# An antibody Fv against a four helix bundle protein

One lysine stands out on the target, a four helix bundle protein. In the starting model it projects from a helix toward both antibody chains, and residues from three loops gather around it.

Target sequence: MKSLMQDKSYAFAVRIVKLSKYLNENKEFVLSKQLLRSGTAVGALLREAEFAQSTADFISKQSIALKEANETIYWLDLLHDTDYLESKLFESIVADCKELVAMLISSIKKLKNKK

Starting design: VH: EVQLVESGGGLVQPGGSLRLSCAASGFTFSSFNMNWVRQAPGKGLEWVGEIRVYSGTITTHYAESVKGRFTISRDDSKNSLYLQMNSLKTEDTAVYYCAREVLIDSGYEIRDLGFDPWGQGTTVTVSS VL: DIVMTQTPLSLSVTPGQPASISCKSSQSVKTLAGKTRLNWVLQKPGQSPQRLIYEASNRASGVPDRFSGSGSGTDFTLKISRVEAEDVGVYYCMQGYDLYTFGQGTKLEIK

Backbone model:
Amino acid sequence: MKSLMQDKSYAFAVRIVKLSKYLNENKEFVLSKQLLRSGTAVGALLREAEFAQSTADFISKQSIALKEANETIYWLDLLHDTDYLESKLFESIVADCKELVAMLISSIKKLKNKK
Amino acid sequence: EVQLVESGGGLVQPGGSLRLSCAASGFTFSSFNMNWVRQAPGKGLEWVGEIRVYSGTITTHYAESVKGRFTISRDDSKNSLYLQMNSLKTEDTAVYYCAREVLIDSGYEIRDLGFDPWGQGTTVTVSS
Amino acid sequence: DIVMTQTPLSLSVTPGQPASISCKSSQSVKTLAGKTRLNWVLQKPGQSPQRLIYEASNRASGVPDRFSGSGSGTDFTLKISRVEAEDVGVYYCMQGYDLYTFGQGTKLEIK
């Protein structure tokens, strides 16, 4: 069964793929690869978490997804600050990623607090 | 009919405060970014600030001349945009317009179709 | 901040004659996607501003085809092929690349 977080992370991954292709068309090949890897990893890790062997393993996979989402914000910031990503587009994409970060933080806190 | 109606203007002393409202109708207000633009008597248009909505996140940006004194907010349940103006100066005397920003977000590019519509404006006079 | 400079600031035109208004930005307002963040806005006497042109050259709905916009990068032009009495007002360019800023305005009058 897919969760809201899985749905949003997949939609984000699709958006990242399209952005990476656009950056390549504008001859940005290096940072776009970093963005592509980290931005698509969030959803991939959440799919892996479906088959986690324990609650600890589930938390570990979400924690890695959180790290990838945070790294994705770093690449988006860098692309924007080096004029590869105009402000309106940057704000839209980074907001999607920050929503995933917030969802992951909330989920991990809830899981760590169970008795 | 897509419509914006400003209100709340009036006469206020320097150092005072005033809150403007912009009532929206005829469109899904919660889906659109909004802007405030002002026009001093006999002068041109000056952008005041914006409030943007992305994925459950609200961000605001302000012209340097009003930063720290003005606050833009919105209440989507009331289809209303607000401008809280504090520490008012005589230079803030103007007609204040609200405007809807029209953007098309294709995921990897943004098309900016400009401001449409604009409200009728509300007058703020800052005078001793 | 991106500064927008309009010329002329005032223009007096005989009805039926063309008019041309220049707008220059202090830096490029074109995105990597090739979208130009340049708008033209008209404020008729006693009225609120209204949208004319977006993305430098696209007429907004209801704008007559005698209005045209051109330019890219930093140099932009609004042309009216045959000025009519209803065209009087103040024309502003506005950039939307880095926040928003307006030009000073160009007042169009009929001789």
């Amino acid at each position: 069964m897919k969760s809201l977080m899985q749905d949003k992370s997949y939609a984000f991954a699709v958006r990242i793929v399209k952005l990476s292709k656009y950056l390549n068309e504008n001859k940005e090949f290096v940072l776009s690869k970093q963005l592509l890897r980290s931005g698509t990893a969030v959803g991939a890790l959440l799919r892996e978490a479906e088959f986690a062997q324990s609650t600890a393993d589930f938390i570990s996979k979400q924690s890695i997804a959180l790290k990838e989402a945070n790294e994705t914000i770093y690449w988006l910031d860098l692309l924007h600050d080096t004029d590869y990503l105009e402000s309106k587009l940057f704000e839209s994409i980074v907001a999607d990623c920050k929503e995933l970060v917030a969802m992951l933080i909330s989920s991990i806190k809830k899981l760590k607090n169970k008795k | 009919e897509v419509q914006l109606v400003e209100s709340g203007g009036g006469l206020v002393q320097p150092g005072g405060s005033l809150r403007l409202s912009c009532a929206a109708s005829g469109f899904t207000f919660s889906s659109f970014n909004m802007n405030w633009v002002r026009q001093a008597p006999g002068k041109g248009l000056e952008w005041v600030g914006e409030i943007r909505v992305y994925s459950g996140t609200i961000t605001t940006h302000y012209a340097e001349s009003v930063k720290g004194r003005f606050t833009i907010s919105r209440d989507d349940s009331k289809n209303s945009l607000y401008l809280q103006m504090n520490s008012l100066k005589t230079e803030d005397t103007a007609v204040y317009y609200c405007a809807r920003e029209v953007l098309i977000d294709s995921g990897y590019e943004i098309r900016d179709l400009g401001f449409d519509p604009w409200g009728q404006g509300t007058t703020v006079t800052v005078s001793s | 901040d991106i500064v927008m400079t309009q010329t002329p600031l005032s223009l007096s035109v005989t009805p039926g004659q063309p008019a041309s208004i220049s707008c220059k930005s202090s830096q490029s307002v074109k995105t990597l996607a090739g979208k130009t963040r340049l708008n033209w806005v008209l404020q008729k006497p006693g009225q609120s501003p209204q949208r004319l042109i977006y993305e430098a050259s696209n007429r907004a709905s209801g704008v007559p085809d005698r209005f045209s916009g051109s330019g890219s990068g930093t140099d932009f032009t609004l042309k009216i092929s045959r000025v009519e009495a209803e065209d009087v007002g103040v024309y502003y360019c506005m950039q939307g690349y880095d926040l928003y800023t307006f030009g000073q305005g160009t007042k169009l009058e009929i001789k």

All structures and outcomes here are computed, and none has been confirmed by experiment. Binder residues are marked HC for the heavy chain or LC for the light chain, and unmarked residues belong to the target. Numbering runs sequentially along each chain and follows no antibody scheme.

The lysine is Lys88. It forms a salt bridge with HC Asp112 and hydrogen bonds with LC Tyr100 and the backbone of LC Gly96, while HC Arg52, HC Leu103 and HC Ile110 lie against it. Nearby, CDR-H2 follows the helix from Glu91 to Asp96, and CDR-L1 and CDR-H3 meet at Tyr22. Each trial is made on, and compared with, the best design so far, called the working design.

## CDR-L3 at Lys88

LC Leu99Gly + LC Tyr100Glu is worth a look, because it leaves predicted binding about where it was. LC Glu100 replaces the tyrosine's hydrogen bond to Lys88 with a salt bridge, while LC Gly99 gives up the leucine's glancing contact with that lysine. HC Glu101 also pairs with Lys88, and HC Ser55 reaches Glu99. Acids suit a lysine, but the more flexible glycine may offset any benefit. Neither change is kept.

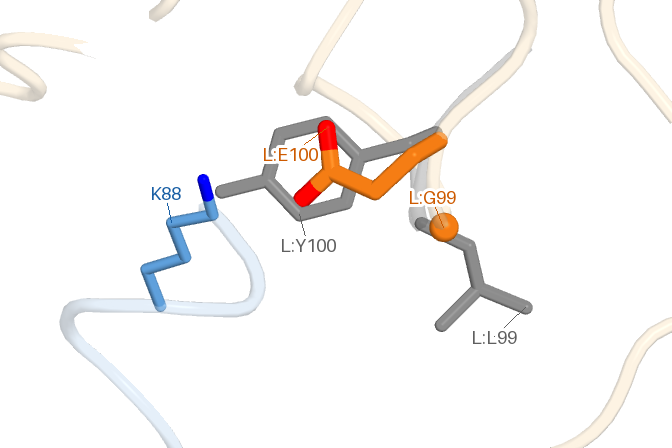
LC Leu99Gly + LC Tyr100Glu near Lys88, with old side chains in gray, new ones in orange and target residues in blue. These views use one predicted model apiece and draw its polar contacts as dashes; the discussion ignores those that don't recur across predictions.

## CDR-H2 along Glu91 and Asp96

My read of the prediction for HC Ser55His + HC Thr57Val is a probable loss in affinity. The histidine keeps the serine's hydrogen bond to Asp96 and adds packing there, and HC position 57 makes no lasting contact either way. However, HC Tyr54 gains a hydrogen bond to Arg15 and leaves Glu91, HC His61 loses its bond to Glu91, and HC Arg52 comes off Lys88. The pair seems to unsettle its neighbors and is dropped.

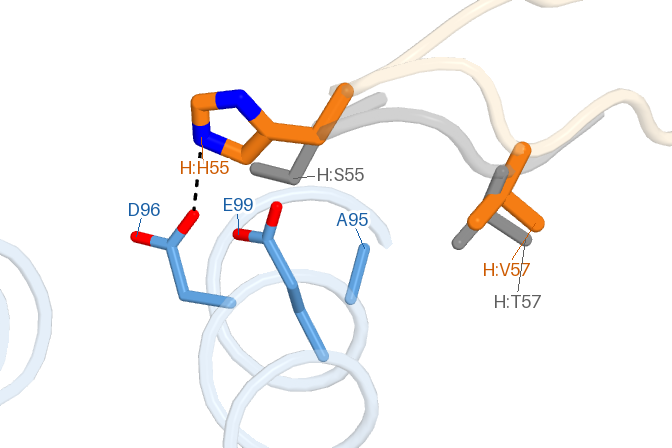
HC Ser55His + HC Thr57Val beside Ala95, Asp96 and Glu99.

What HC Tyr54Thr + HC Ser55Phe does to modelled binding, relative to the working design, is reduce it. The changes remove a ring that rests on Glu91, Ser92 and Ala95, along with the hydroxyl bonded to Asp96. The variant cannot be placed reliably on the target, so its new contacts are unknown and neither change can be singled out.

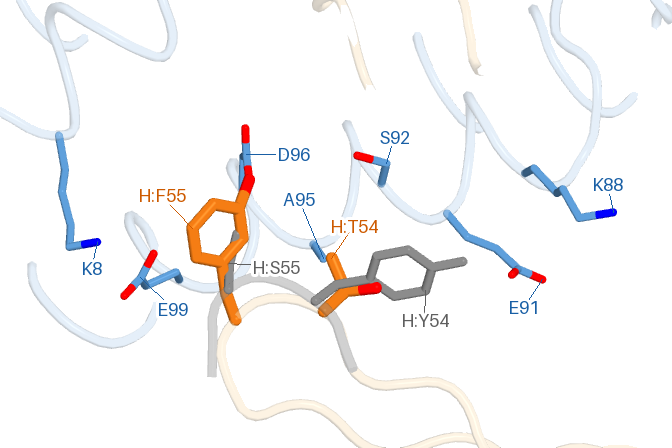
HC Tyr54Thr + HC Ser55Phe with target residues including Glu91, Ser92, Ala95 and Asp96.

Introduced alone, HC Ser55Met gives a predicted affinity that is compromised. Methionine cannot donate the hydrogen bond that serine offers Asp96, and the modelled complex is too uncertain to show where it settles. Every larger residue tried here belongs to a weaker variant, which suggests a site suited to a small polar side chain, though only this trial isolates the position. HC Ser55 stays.

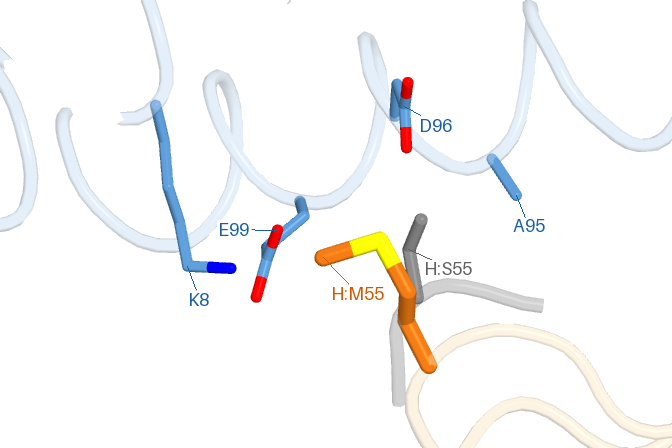
HC Ser55Met with Lys8, Ala95, Asp96 and Glu99.

## The light chain at Tyr22 and Lys88

Annotation for LC Ala33Met: predicted to be affinity-neutral. Alanine at this CDR-L1 position already touches Tyr22. Methionine keeps that contact, extends to Leu89 and makes a backbone hydrogen bond to Tyr22. The added contacts bring no clear benefit, perhaps because ordering a long, flexible side chain has its own cost. The starting sequence remains the working design.

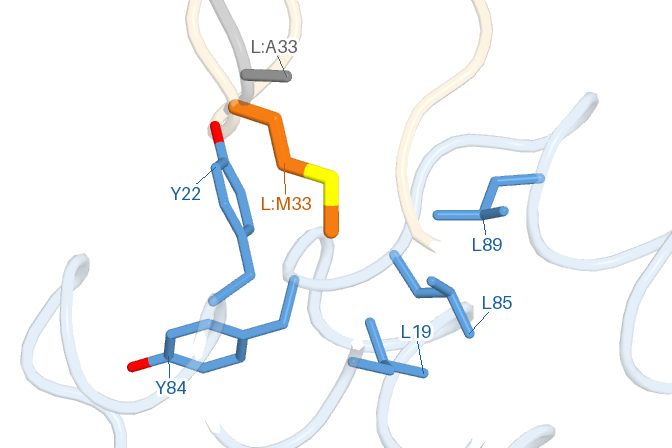
LC Ala33Met among Leu19, Tyr22, Tyr84, Leu85 and Leu89.

LC Asn58Thr + LC Tyr100Glu merits a look, because it improves predicted binding. LC Glu100 again trades a hydrogen bond for a salt bridge to Lys88, and HC Glu101 joins it, while HC Leu103 loses its contact with the lysine. LC position 58, in CDR-L2, has no stable contact before or after. Better charge pairing is a plausible cause, but the same glutamate gave no gain alongside LC Leu99Gly, so the accompanying change appears to matter. Both changes enter the working design.

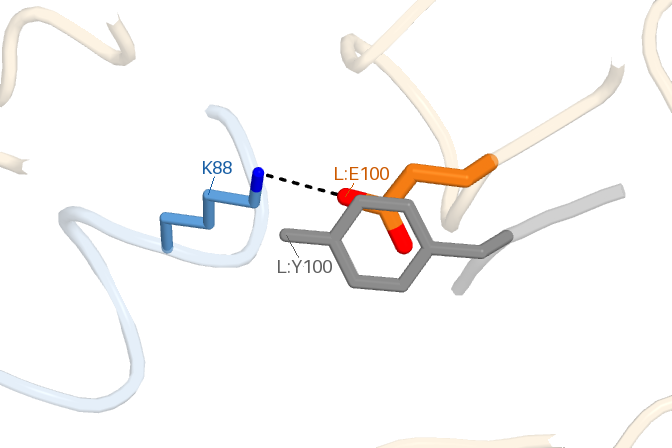
LC Tyr100Glu beside Lys88.

## Around Glu91 and Lys88

For HC Arg52Tyr + LC Ala33Phe, I read the model as showing a probable loss in affinity. HC Tyr52 still lies against Lys88 but cannot reproduce the arginine's salt bridge to Glu91. LC Phe33 adds the contacts that methionine made. Around it, HC Tyr108 gains Leu19, LC Tyr97 leaves Glu86, and LC Leu32 gains Tyr84 while losing Leu23 and a backbone bond to Asn26. The missing salt bridge is a reasonable suspect, although the two changes are not separated. Both are discarded.

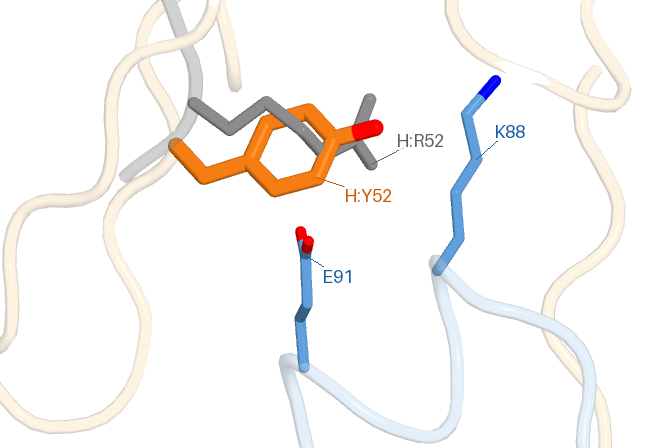
HC Arg52Tyr beside Lys88 and Glu91.

What HC Tyr54Asp does to computed binding is essentially nothing. Aspartate keeps contact with Glu91 and Ser92, no longer reaches Ala95, and brings a negative charge close to Glu91. HC Arg52 also loses both its salt bridge and its contact with Lys88. These contacts do not explain the even result, and they caution against treating that salt bridge as indispensable. The working design keeps HC Tyr54.

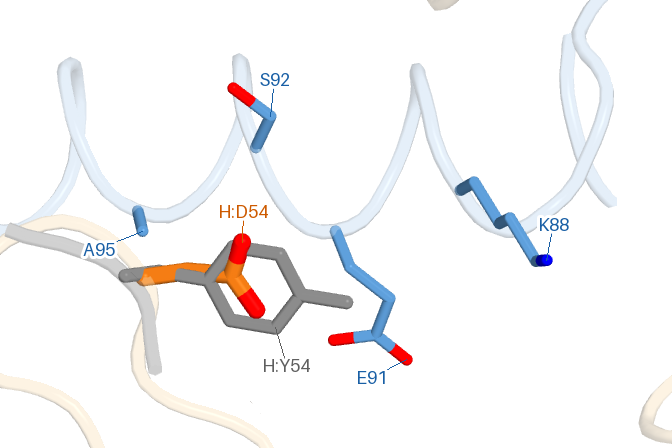
HC Tyr54Asp with Lys88, Glu91, Ser92 and Ala95.

With HC Arg52Glu + HC Ile110Trp in the binder, expected affinity is severely compromised. The first change puts an acid where arginine paired with Glu91. The second puts a bulky indole where the CDR-H3 isoleucine fitted against Lys88 and Leu89. Repulsion and crowding are both plausible, but no trustworthy bound arrangement emerges to confirm either. The pair is set aside.

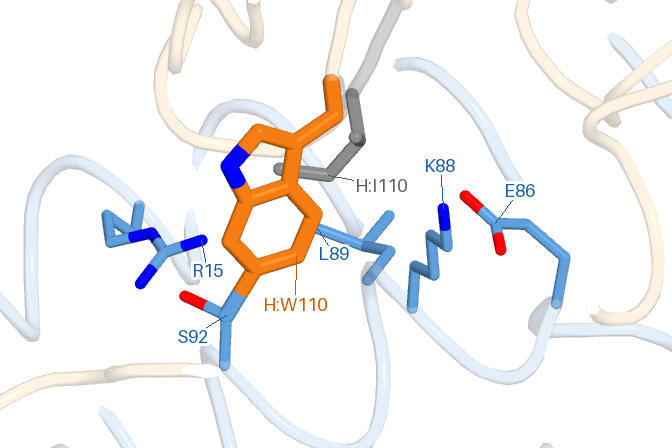
HC Ile110Trp with Arg15, Glu86, Lys88, Leu89 and Ser92.

Annotation for HC Thr59Lys + LC Gly96Arg: affinity-reducing in the model. HC Thr59 only grazes Glu91, and the lysine replacing it sits near the target's Lys98. LC Arg96 loses the glycine's backbone hydrogen bond to Lys88 and places a positive charge beside it. The HC Glu101 bridge to Lys88 disappears, as do the bonds from HC Arg52 and HC His61 to Glu91. Like-charge repulsion at either site could be responsible, and neither change is kept.

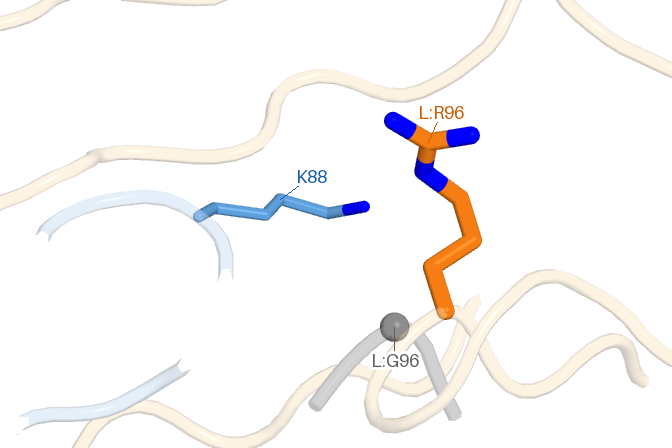
LC Gly96Arg next to Lys88.

## Around Glu86 and Leu89

LC Val29Ile + LC Tyr97Ile deserves a look, because it strengthens modelled binding. LC Ile97, in CDR-L3, rests against Glu86 as the tyrosine did, and LC position 29, in CDR-L1, has no persistent target contact with either side chain. Across the interface, HC Thr59 settles onto Glu91. The contacts explain little here, though a subtle adjustment of loop packing is possible. Both changes are carried forward.

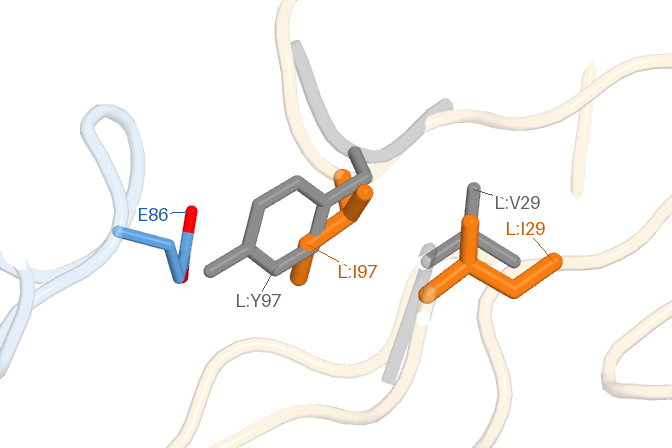
LC Val29Ile + LC Tyr97Ile with Glu86.

My read on HC Ile110Trp + LC Ile97Asp: probably a large loss in predicted affinity. Tryptophan again replaces the isoleucine against Lys88 and Leu89, and aspartate introduces a negative charge at a position touching Glu86. The model finds no dependable placement for this variant. Both trials containing HC Ile110Trp fare very poorly, which hints at limited room there, but each also carries a potentially repulsive acid. Both isoleucines stay.

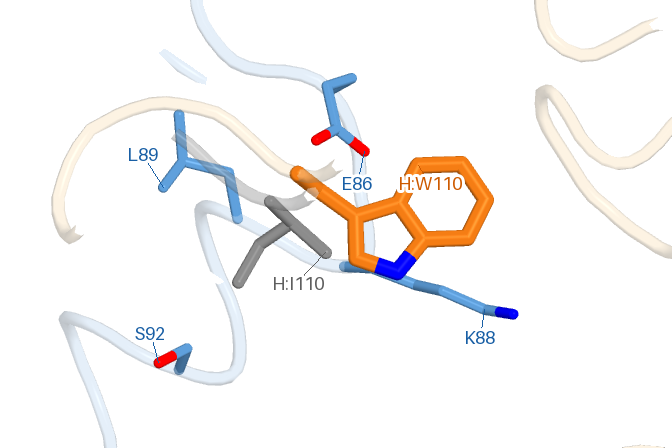
HC Ile110Trp with Glu86, Lys88, Leu89 and Ser92.

## CDR-L1 and the heavy chain, from Tyr22 to Glu91

The predicted effect of LC Ala33Gly on binding, relative to the working design, is to improve it. Alanine's packing against Tyr22 gives way to a backbone hydrogen bond. HC Glu109 now meets Tyr22, HC Tyr108 reaches Leu19, and HC Tyr54 bonds to Glu91, while LC Leu32 loses Leu23 and its backbone bond to Asn26. Methionine and phenylalanine also made a backbone bond to Tyr22, so that bond alone is an unlikely explanation. Removing the side chain may instead let the neighboring loops seat better. The glycine joins the working design.

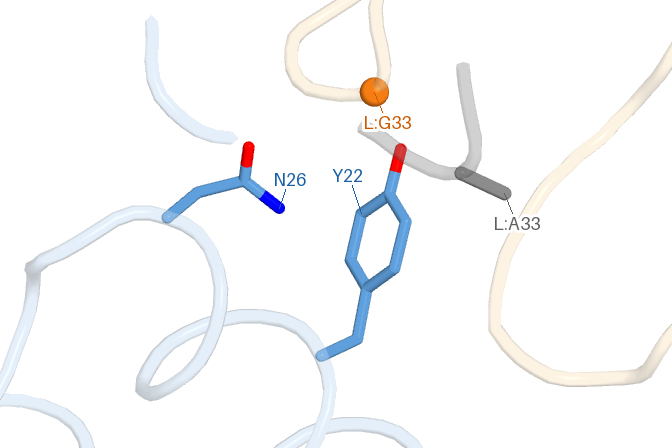
LC Ala33Gly beside Tyr22 and Asn26.

Introduced together, HC Arg52Ile + HC Tyr108Phe give a lower computed affinity. HC Phe108 preserves the ring's contacts with Lys18, Leu19 and Tyr22. HC Ile52 merely brushes Glu91, giving up the arginine's salt bridge, its hydrogen bond to Ser87 and its packing against Lys88. HC Thr59 also lets go of Glu91, while LC Thr31 gains contact with Glu86. The losses point toward HC position 52, although a role for the missing tyrosine hydroxyl cannot be excluded. The pair is dropped.

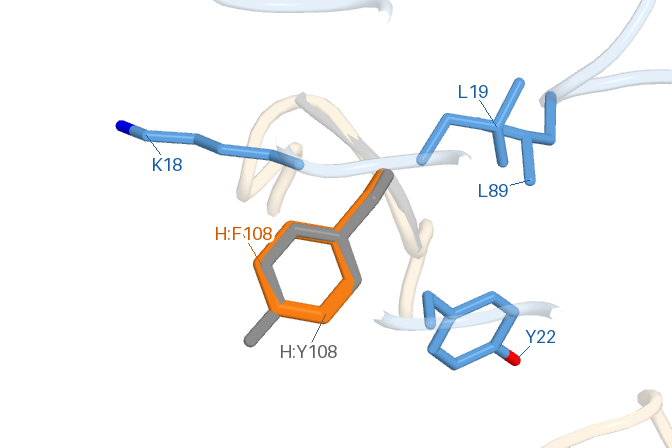
HC Tyr108Phe with Lys18, Leu19, Tyr22 and Leu89.

Annotation for HC Leu103Glu: expected to reduce affinity. In the current working design this CDR-H3 leucine is back against Lys88, whereas the glutamate finds no lasting target partner. HC Tyr54 loses Ala95 and its hydrogen bond to Glu91, and HC Glu109 leaves Tyr22. Lysine has a hydrocarbon stem as well as a charged tip, and this position seems better suited to covering the stem. The leucine is retained.

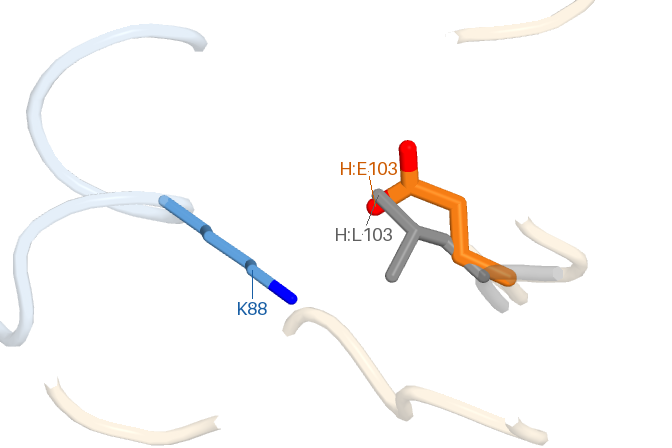
HC Leu103Glu near Lys88.

LC Leu32Ser is worth a look, because it impairs predicted binding. Leucine at this CDR-L1 position spans Tyr22, Asn26 and Tyr84, while serine makes only a backbone hydrogen bond to Asn26. HC Tyr108 also loses Leu19, and HC Glu109 loses Tyr22. A small polar side chain probably leaves this largely aromatic patch underfilled, and the change is not kept.

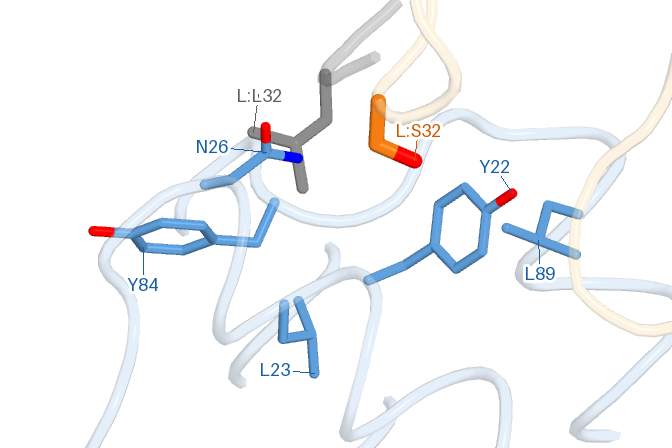
LC Leu32Ser among Tyr22, Leu23, Asn26, Tyr84 and Leu89.

## The whole interface

The best design overall carries LC Val29Ile + LC Ala33Gly + LC Asn58Thr + LC Tyr97Ile + LC Tyr100Glu, with the heavy chain unchanged. It is predicted to bind far better than the starting design, and its interface is modelled with confidence.

Final design: VH: EVQLVESGGGLVQPGGSLRLSCAASGFTFSSFNMNWVRQAPGKGLEWVGEIRVYSGTITTHYAESVKGRFTISRDDSKNSLYLQMNSLKTEDTAVYYCAREVLIDSGYEIRDLGFDPWGQGTTVTVSS VL: DIVMTQTPLSLSVTPGQPASISCKSSQSIKTLGGKTRLNWVLQKPGQSPQRLIYEASTRASGVPDRFSGSGSGTDFTLKISRVEAEDVGVYYCMQGIDLETFGQGTKLEIK

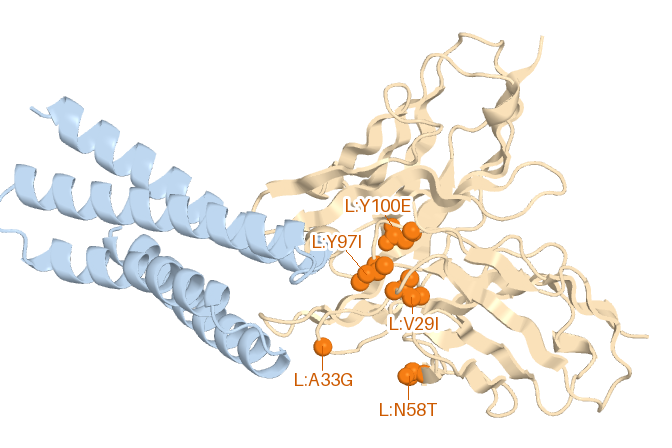
The whole final complex, with the target in pale blue, the binder in pale orange and side chains that differ from the start as orange spheres.

The predictions favor a binder that serves both parts of Lys88, with acids at HC Glu101, HC Asp112 and LC Glu100 for its charge and aliphatic side chains at HC Leu103 and HC Ile110 for packing. Along the same helix, they favor HC Arg52 among the polar partners of Glu91, and a small hydrogen bond donor, HC Ser55, at Asp96. HC position 54 is more forgiving, at least of aspartate. The salt bridges from HC Asp105 to Arg15 and from LC Arg37 to Glu86 appear in both the starting and final models but are untested.

Around Tyr22, the favored arrangement is a hydrophobic LC Leu32 beside LC Gly33, with the ring of HC Tyr108 lying across Lys18, Leu19 and Tyr22. Single changes argue against methionine at HC position 55, an acid at HC position 103 and serine at LC position 32. With less certainty, paired changes argue against replacing HC Arg52, putting tryptophan at HC position 110, placing an acid against Glu86, or adding positive charge near Lys88 and Lys98.